The starting design was a 120-residue nanobody directed against a bacterial DinB family protein. All structures and outcomes described here were predicted by a model, and none was measured experimentally.

Target sequence: MVQRPPEVWMRGAIPGYPALLQPVVHSLLQSLEEVQRHIASVDPERLWARPHGAASAGYHVGHAAGSLDRLLTYARGEQLSAAQFAALKQEGEPDMAPDAAIRLADEFARAIERGLAQVSETSEWTLGEPRAVGRAQLPSTVLGLLFHAAEHTQRHMGQMVITLKIVG

Starting nanobody: QVQLQESGGGLVQAGGSLRLSCAASGSLDDFKYLGWYRQAPGKEREQVAGILLRTVTHYADSVKGRFTISRDNDTVYLQMNSLKPEDTAVYYCAAHLYFGTSLSEEYYYWGQGTQVTVSS

Predicted starting complex, target first:
Amino acid sequence: MVQRPPEVWMRGAIPGYPALLQPVVHSLLQSLEEVQRHIASVDPERLWARPHGAASAGYHVGHAAGSLDRLLTYARGEQLSAAQFAALKQEGEPDMAPDAAIRLADEFARAIERGLAQVSETSEWTLGEPRAVGRAQLPSTVLGLLFHAAEHTQRHMGQMVITLKIVG
Amino acid sequence: QVQLQESGGGLVQAGGSLRLSCAASGSLDDFKYLGWYRQAPGKEREQVAGILLRTVTHYADSVKGRFTISRDNDTVYLQMNSLKPEDTAVYYCAAHLYFGTSLSEEYYYWGQGTQVTVSS
Repeated sequence: MVQRPPEVWMRGAIPGYPALLQPVVHSLLQSLEEVQRHIASVDPERLWARPHGAASAGYHVGHAAGSLDRLLTYARGEQLSAAQFAALKQEGEPDMAPDAAIRLADEFARAIERGLAQVSETSEWTLGEPRAVGRAQLPSTVLGLLFHAAEHTQRHMGQMVITLKIVG
Repeated sequence: QVQLQESGGGLVQAGGSLRLSCAASGSLDDFKYLGWYRQAPGKEREQVAGILLRTVTHYADSVKGRFTISRDNDTVYLQMNSLKPEDTAVYYCAAHLYFGTSLSEEYYYWGQGTQVTVSS
């Protein structure tokens, strides 16, 4: 049995990213590995099960992908598009097809890839720039939004893992 | 298991171009990172260019704007333009099963290397 490598943060620098952004990149990649390890073979009944009324594992993965996309949009200094609002309204809708987990894991992987591409194009010199979030115009920074995008994603991965253990 | 074989190296005048190829004996789809490395005599091996998750390319500062990495199926390329004498090295193709640069060698697959020599 091949031993798995340690968590991504213990594996050294990820090429193509400056030191100040490595924690963001490490967290996004860890989240990707957790979805791939835990979701891809889960049948639709377990994927969408809601233990004691809590959110399903499928919800956590889908919401994390959508939230990542939206937070990264704010990090660019942009507003959400009509398509992004429509996608938000559809988050968590159960998909009972036999390949639902595979497709959900692929969608999550694509969201991570888009995020990694954006981070690779983000200059260290812009990390302190102010950003406003939502209608309330909550104050943040480029780095604040990138960090929150990564930690929020990983927080939902933890909830996905425990949800799958409970429904199993 | 996959085997990697580089080709396209050789002797070239400064300012010239070379295109390196790295043919894989099998699918590269399960690898998280595909890259080119180089090692000059008496120096440590260094990353030159890479592709993370099929879509995110990166380059060492010393080669940005001059080198381009690409992939077509199970072949990885390095287009090297405006070559300089300091680019002289053995160039290695690598495929990484996992993310990160500080893992044991069992997670990395390496080609045999191809010599690039740039004369002044």

Residues are numbered sequentially along each chain, without an antibody numbering scheme. The binder's CDR3 lay along the target's N-terminal loop. Phe99, Thr101 and Ser102 hydrogen-bonded through their backbones to target Arg11, flanked by Tyr98, Leu103 and Tyr107, and Phe99 also reached Leu29 and Glu33 on a target helix. In CDR2, Leu53 and Val56 rested against target helix residues Leu32, Glu113, Leu116 and Ala117. Binder Tyr33, Gln47 and His58 gathered around target Pro15.

Each candidate was compared with the baseline, the best design up to that point. Substitutions always refer to the binder.

## Candidate 1

Carrying Y33E/V56I/Y98G, the binder was predicted to bind far less readily. It could not be placed reliably on the target. Tyr33 in CDR1 and Tyr98 in CDR3 had rested on target Pro15 and Pro5. Aromatic rings stack well on proline, which glutamate and glycine cannot imitate, although the enlargement of Val56 was not tested separately.

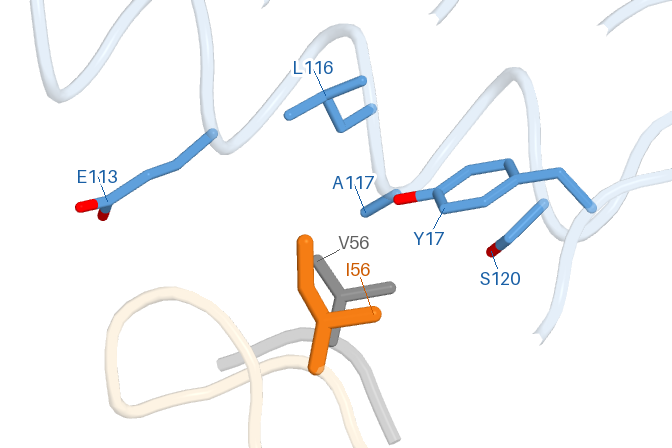
V56I near target Glu113, Leu116 and Ala117, with the old side chain gray, the new one orange and target residues blue. In every panel, a dashed line is a polar contact in that particular model; the discussion ignores those that don't recur across predictions.

## Candidate 2

With Y33F/G100Y/S102E, the modelled hold on the target loosened greatly. No dependable pose emerged. Phe33 kept an aromatic ring, but Gly100 and Ser102 lay where CDR3 ran close to target Arg11, and larger side chains may have disturbed that approach.

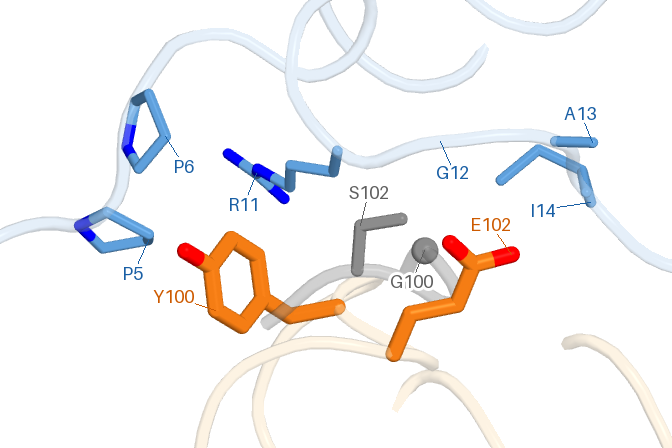
G100Y and S102E beside target Arg11, Gly12 and Ala13.

## Candidate 3

V56R/T101N was predicted to be strongly affinity-lowering. The complex became uncertain. Arginine brought a charge to the nonpolar patch at target Leu116 and Ala117, while asparagine replaced a threonine that had touched target Pro15 and hydrogen-bonded to the Ala13 backbone. Either could have been responsible.

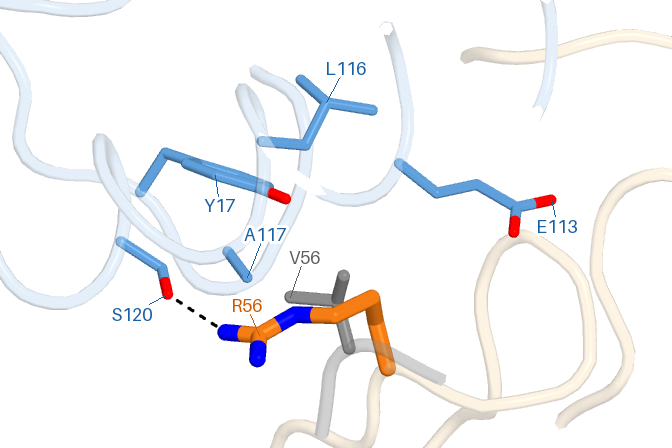
V56R with target Glu113, Leu116 and Ala117.

## Candidate 4

All told, G100N/S102T/Y107G was expected to bind much more weakly. Its placement was unresolved. Bulk again increased at positions 100 and 102, and glycine removed the side chain through which Tyr107 had hydrogen-bonded to the backbone of target Gln3.

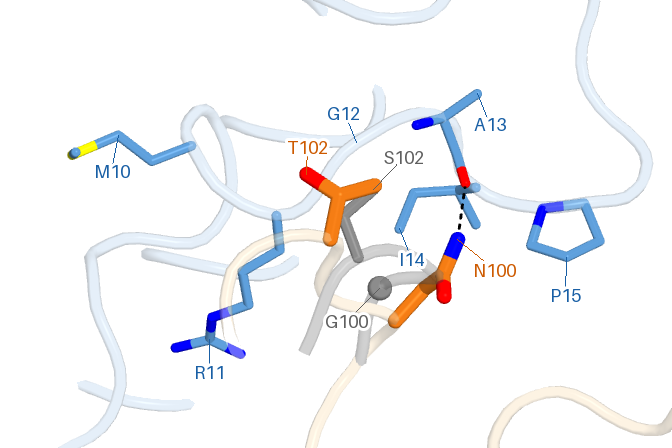
G100N and S102T along target Arg11 to Pro15.

## Candidate 5

For F99E/S102Y, the computed change in binding was a large decrease. No binding mode was well supported. Phe99 had lain against target Leu29 and Glu33, so glutamate plausibly both forfeited hydrophobic contact and faced a like charge. Tyrosine also greatly enlarged position 102.

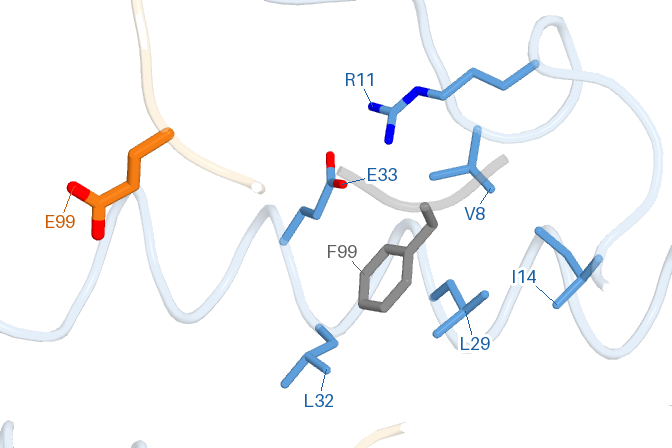
F99E laid onto the earlier design's pose, near target Arg11, Leu29 and Glu33.

## Candidate 6

Predicted binding of G100Y/Y107H was weaker than that of the baseline. His107 kept the hydrogen bond to target Gln3 and met Val2, while Tyr100 leaned on target Pro5 and Arg11. Binder Thr101 gained a bond to the Arg11 backbone, but Ser102 lost its main-chain bond there and Tyr33 left target Pro15. The added ring thus appeared to come at the expense of the existing fit.

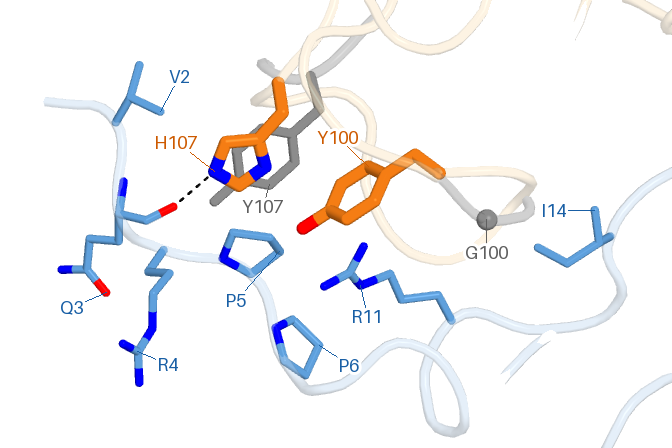
Y107H and G100Y with target Val2, Gln3, Pro5 and Arg11.

## Candidate 7

Bearing L52Y/F99N/T101I, the binder was predicted to engage the target much less readily. The model settled on no reliable arrangement. Asparagine removed the hydrophobic ring at 99, and isoleucine removed the hydroxyl at 101. Tyrosine enlarged CDR2's Leu52, which had only grazed target Ile14, Tyr17 and Leu116.

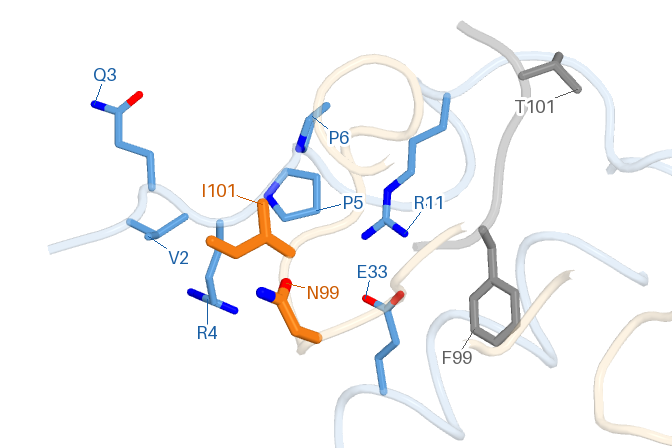
T101I and F99N laid onto the earlier design's pose, with target Pro5, Arg11 and Glu33.

## Candidate 8

With S102E/L103R/Y107K, the computed hold slackened sharply. The pose was left in doubt. Leu103 had lain against target Arg11, where another arginine could be repelled. The other substitutions added charge at position 102 and exchanged the hydrogen-bonding ring beside target Gln3 for a flexible lysine.

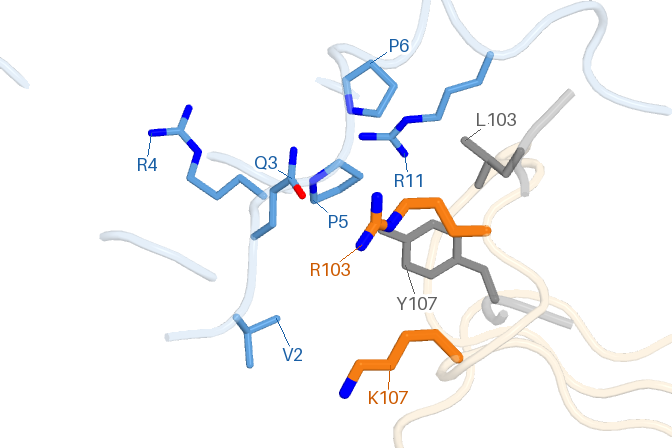
Y107K and L103R near target Gln3, Pro5 and Arg11.

## Candidate 9

Y33H/G100A/T101S was modelled as affinity-lowering. His33 had no persistent contact, and Ser101 only brushed target Arg11 and Ala13. Ala100 met target Arg11 and Leu52 met target Tyr17, but Ser102 exchanged its main-chain bond with Arg11 for a side-chain one. As in candidate 6, a side chain at 100 accompanied disrupted backbone pairing.

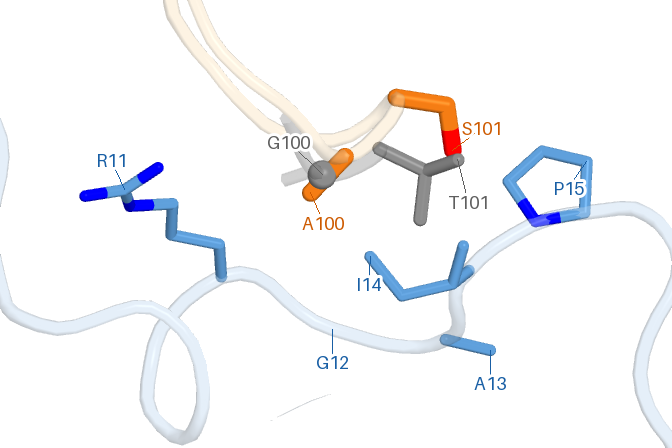
T101S and G100A beside target Arg11, Ala13 and Pro15.

## Candidate 10

Overall, F99Q/L103H was predicted to bind far more weakly. No trustworthy complex was obtained. Both substitutions made hydrophobic CDR3 residues more polar, probably weakening the contacts of position 99 with target Leu29 and of position 103 with the aliphatic stem of target Arg11.

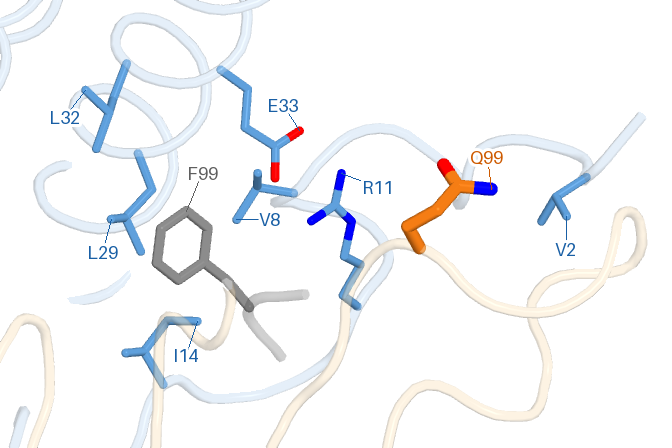
F99Q laid onto the earlier design's pose, among target Arg11, Leu29 and Glu33.

## Candidate 11

The expected effect of L52R/T55G/Y98G on binding was a steep decrease. The binder's position could not be established. Arginine introduced charge near target Ile14 and Leu116, Thr55 had only skimmed target Glu113, and glycine again removed the ring covering target Pro5.

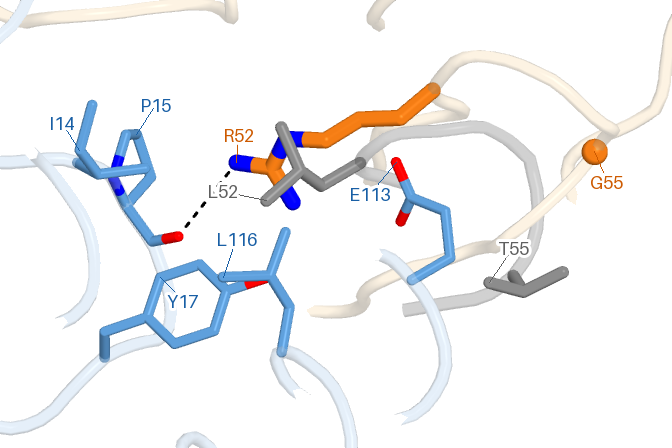
L52R and T55G with target Ile14, Tyr17, Glu113 and Leu116.

## Candidate 12

For V56I/S102A, predicted binding was stronger than that of the baseline. Ile56 retained target Leu116 and Ala117 and extended to Glu113, while Ala102 preserved the backbone bond to target Arg11. Binder Leu52 and Leu103 gained contact with target Tyr17 and Pro6, respectively. A fuller hydrophobic side chain at 56 and a minimal one at 102 may both have helped, suggesting that candidate 1 suffered from its other substitutions. This became the baseline.

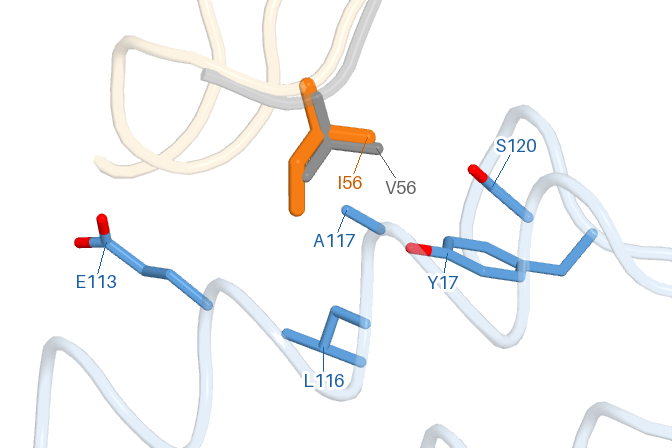
V56I with target Tyr17, Glu113, Leu116 and Ala117.

## Candidate 13

Given T55S/H58N/E106N, the binder was predicted to bind more readily. The substituted residues explained little: Ser55 made no lasting contact, Asn58 lay against target Pro15 and Gly16 as histidine had, and Asn106 remained marginal to target Val2. However, binder Arg54 formed a salt bridge with target Glu113. This may have outweighed lost contacts, including binder Gln47 with target Pro15 and Leu103 with target Pro6. All three substitutions were carried forward.

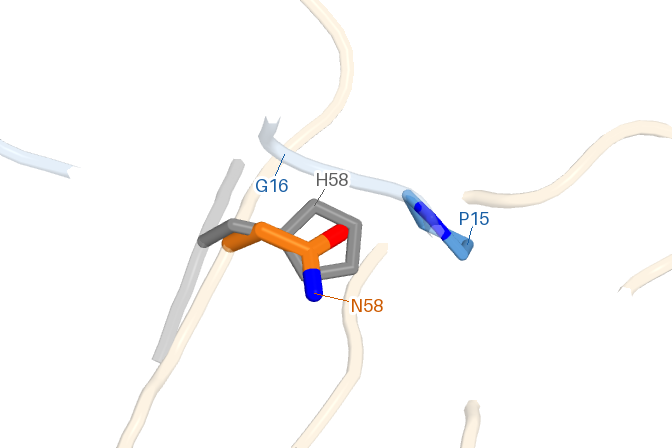
H58N beside target Pro15 and Gly16.

## Candidate 14

With Y98R/T101G/L103G, the predicted hold loosened markedly. Arg98 still met target Pro5, and Gly101 kept only the backbone bond to target Arg11. Gly103 gave up leucine's contacts with both. Although binder Gln47 regained target Pro15, Asn58 lost it and the Arg54 salt bridge disappeared, suggesting that changes in CDR3 had unsettled CDR2.

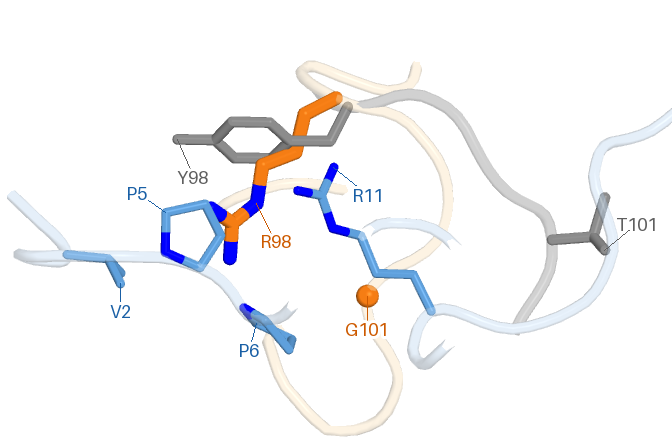
T101G and Y98R near target Pro5 and Arg11, with the old binder laid onto the new pose.

## Candidate 15

H96A/T101G/S104P was computed to be roughly affinity-preserving. CDR3 positions 96 and 104 made no sustained contact before or after. Gly101 lost threonine's contact with target Pro15 but paired its backbone with target Arg11 and Ala13, so the side chain appeared dispensable here. Binder Tyr33 left target Pro15, and Phe99 left target Glu33. The baseline was retained.

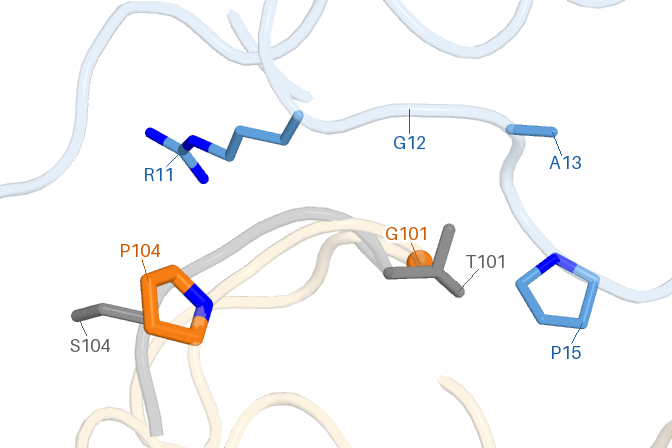
T101G and S104P with target Arg11, Gly12, Ala13 and Pro15.

## Candidate 16

Taken together, Y33Q/T101G/S104P was predicted to bind more strongly. Gln33 only grazed target Ile14 and Pro15, Gly101 kept the backbone bond to target Arg11, and Pro104 made no steady contact. The gains arose elsewhere: the backbones of Arg54 and Ser55 hydrogen-bonded to target Glu113, and Phe99 reached target Leu32. Comparison with candidate 15 pointed to Gln33, the retained His96, or both, although their contacts did not show why. This became the baseline.

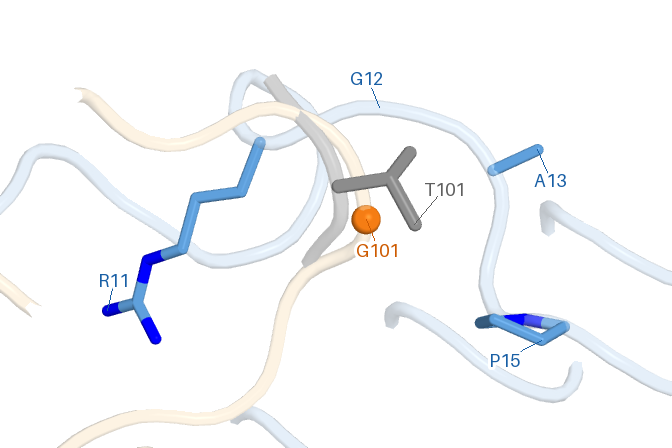
T101G alongside target Arg11, Ala13 and Pro15.

## Candidate 17

For K32N/S55T/F99S, the modelled change in binding was a large decrease. No credible pose remained. Lys32 in CDR1 had hydrogen-bonded to target Gln36, and Ser55 to target Glu113, and either bond may have been disturbed. Serine also removed the Phe99 ring from target Leu29, Leu32 and Glu33.

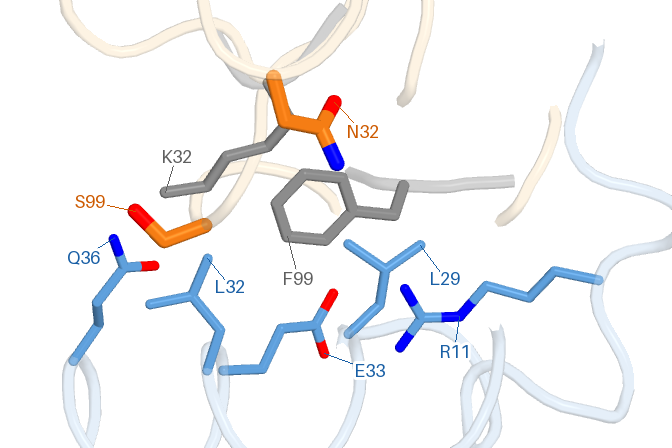
F99S and K32N laid onto the earlier design's pose, near target Leu29, Leu32, Glu33 and Gln36.

## Final design

Candidate 16 was the best overall, carrying Y33Q/T55S/V56I/H58N/T101G/S102A/S104P/E106N. It was predicted to bind far more strongly than the starting design, and its interface was modelled with confidence.

Final sequence: QVQLQESGGGLVQAGGSLRLSCAASGSLDDFKQLGWYRQAPGKEREQVAGILLRSITNYADSVKGRFTISRDNDTVYLQMNSLKPEDTAVYYCAAHLYFGGALPENYYYWGQGTQVTVSS

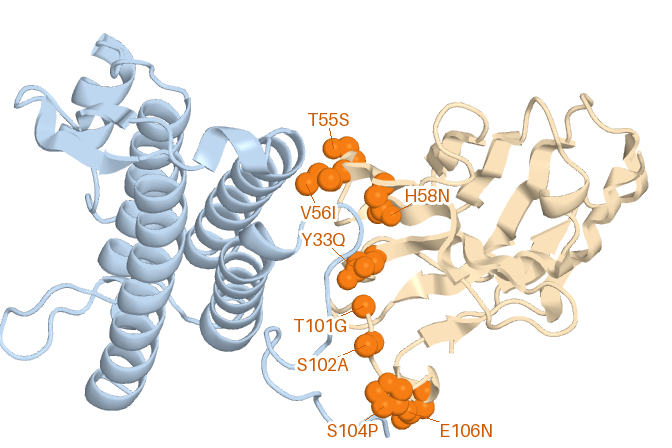
The final complex, with the target pale blue, the binder pale orange and side chains that differ from the start as orange spheres.

The predictions favored a CDR3 that paired its backbone with target Arg11 through a compact Gly100, Gly101 and Ala102, flanked by large side chains. These were Phe99 against target Leu29, Leu32 and Glu33, Tyr98 against target Arg4 and Pro5, Leu103 against target Arg11, and Tyr107 at the target's N-terminus.

In CDR2, they favored aliphatic Leu52, Leu53 and Ile56 against target Tyr17, Leu32, Leu116 and Ala117. Arg54 and Ser55 supplied polar partners for target Glu113, despite the like charge of nearby target Arg110. Binder Lys32 hydrogen-bonded to target Gln36, and Gln47 and Asn58 covered target Pro15 without an aromatic ring at 33.

The predictions disfavored any side chain at 100, anything larger than serine at 102, polar replacements for Phe99, arginine at 52 or 56, and replacement of Tyr98, Leu103 or Tyr107. Because substitutions were always made in combination, these preferences remained inferences from the pattern across candidates.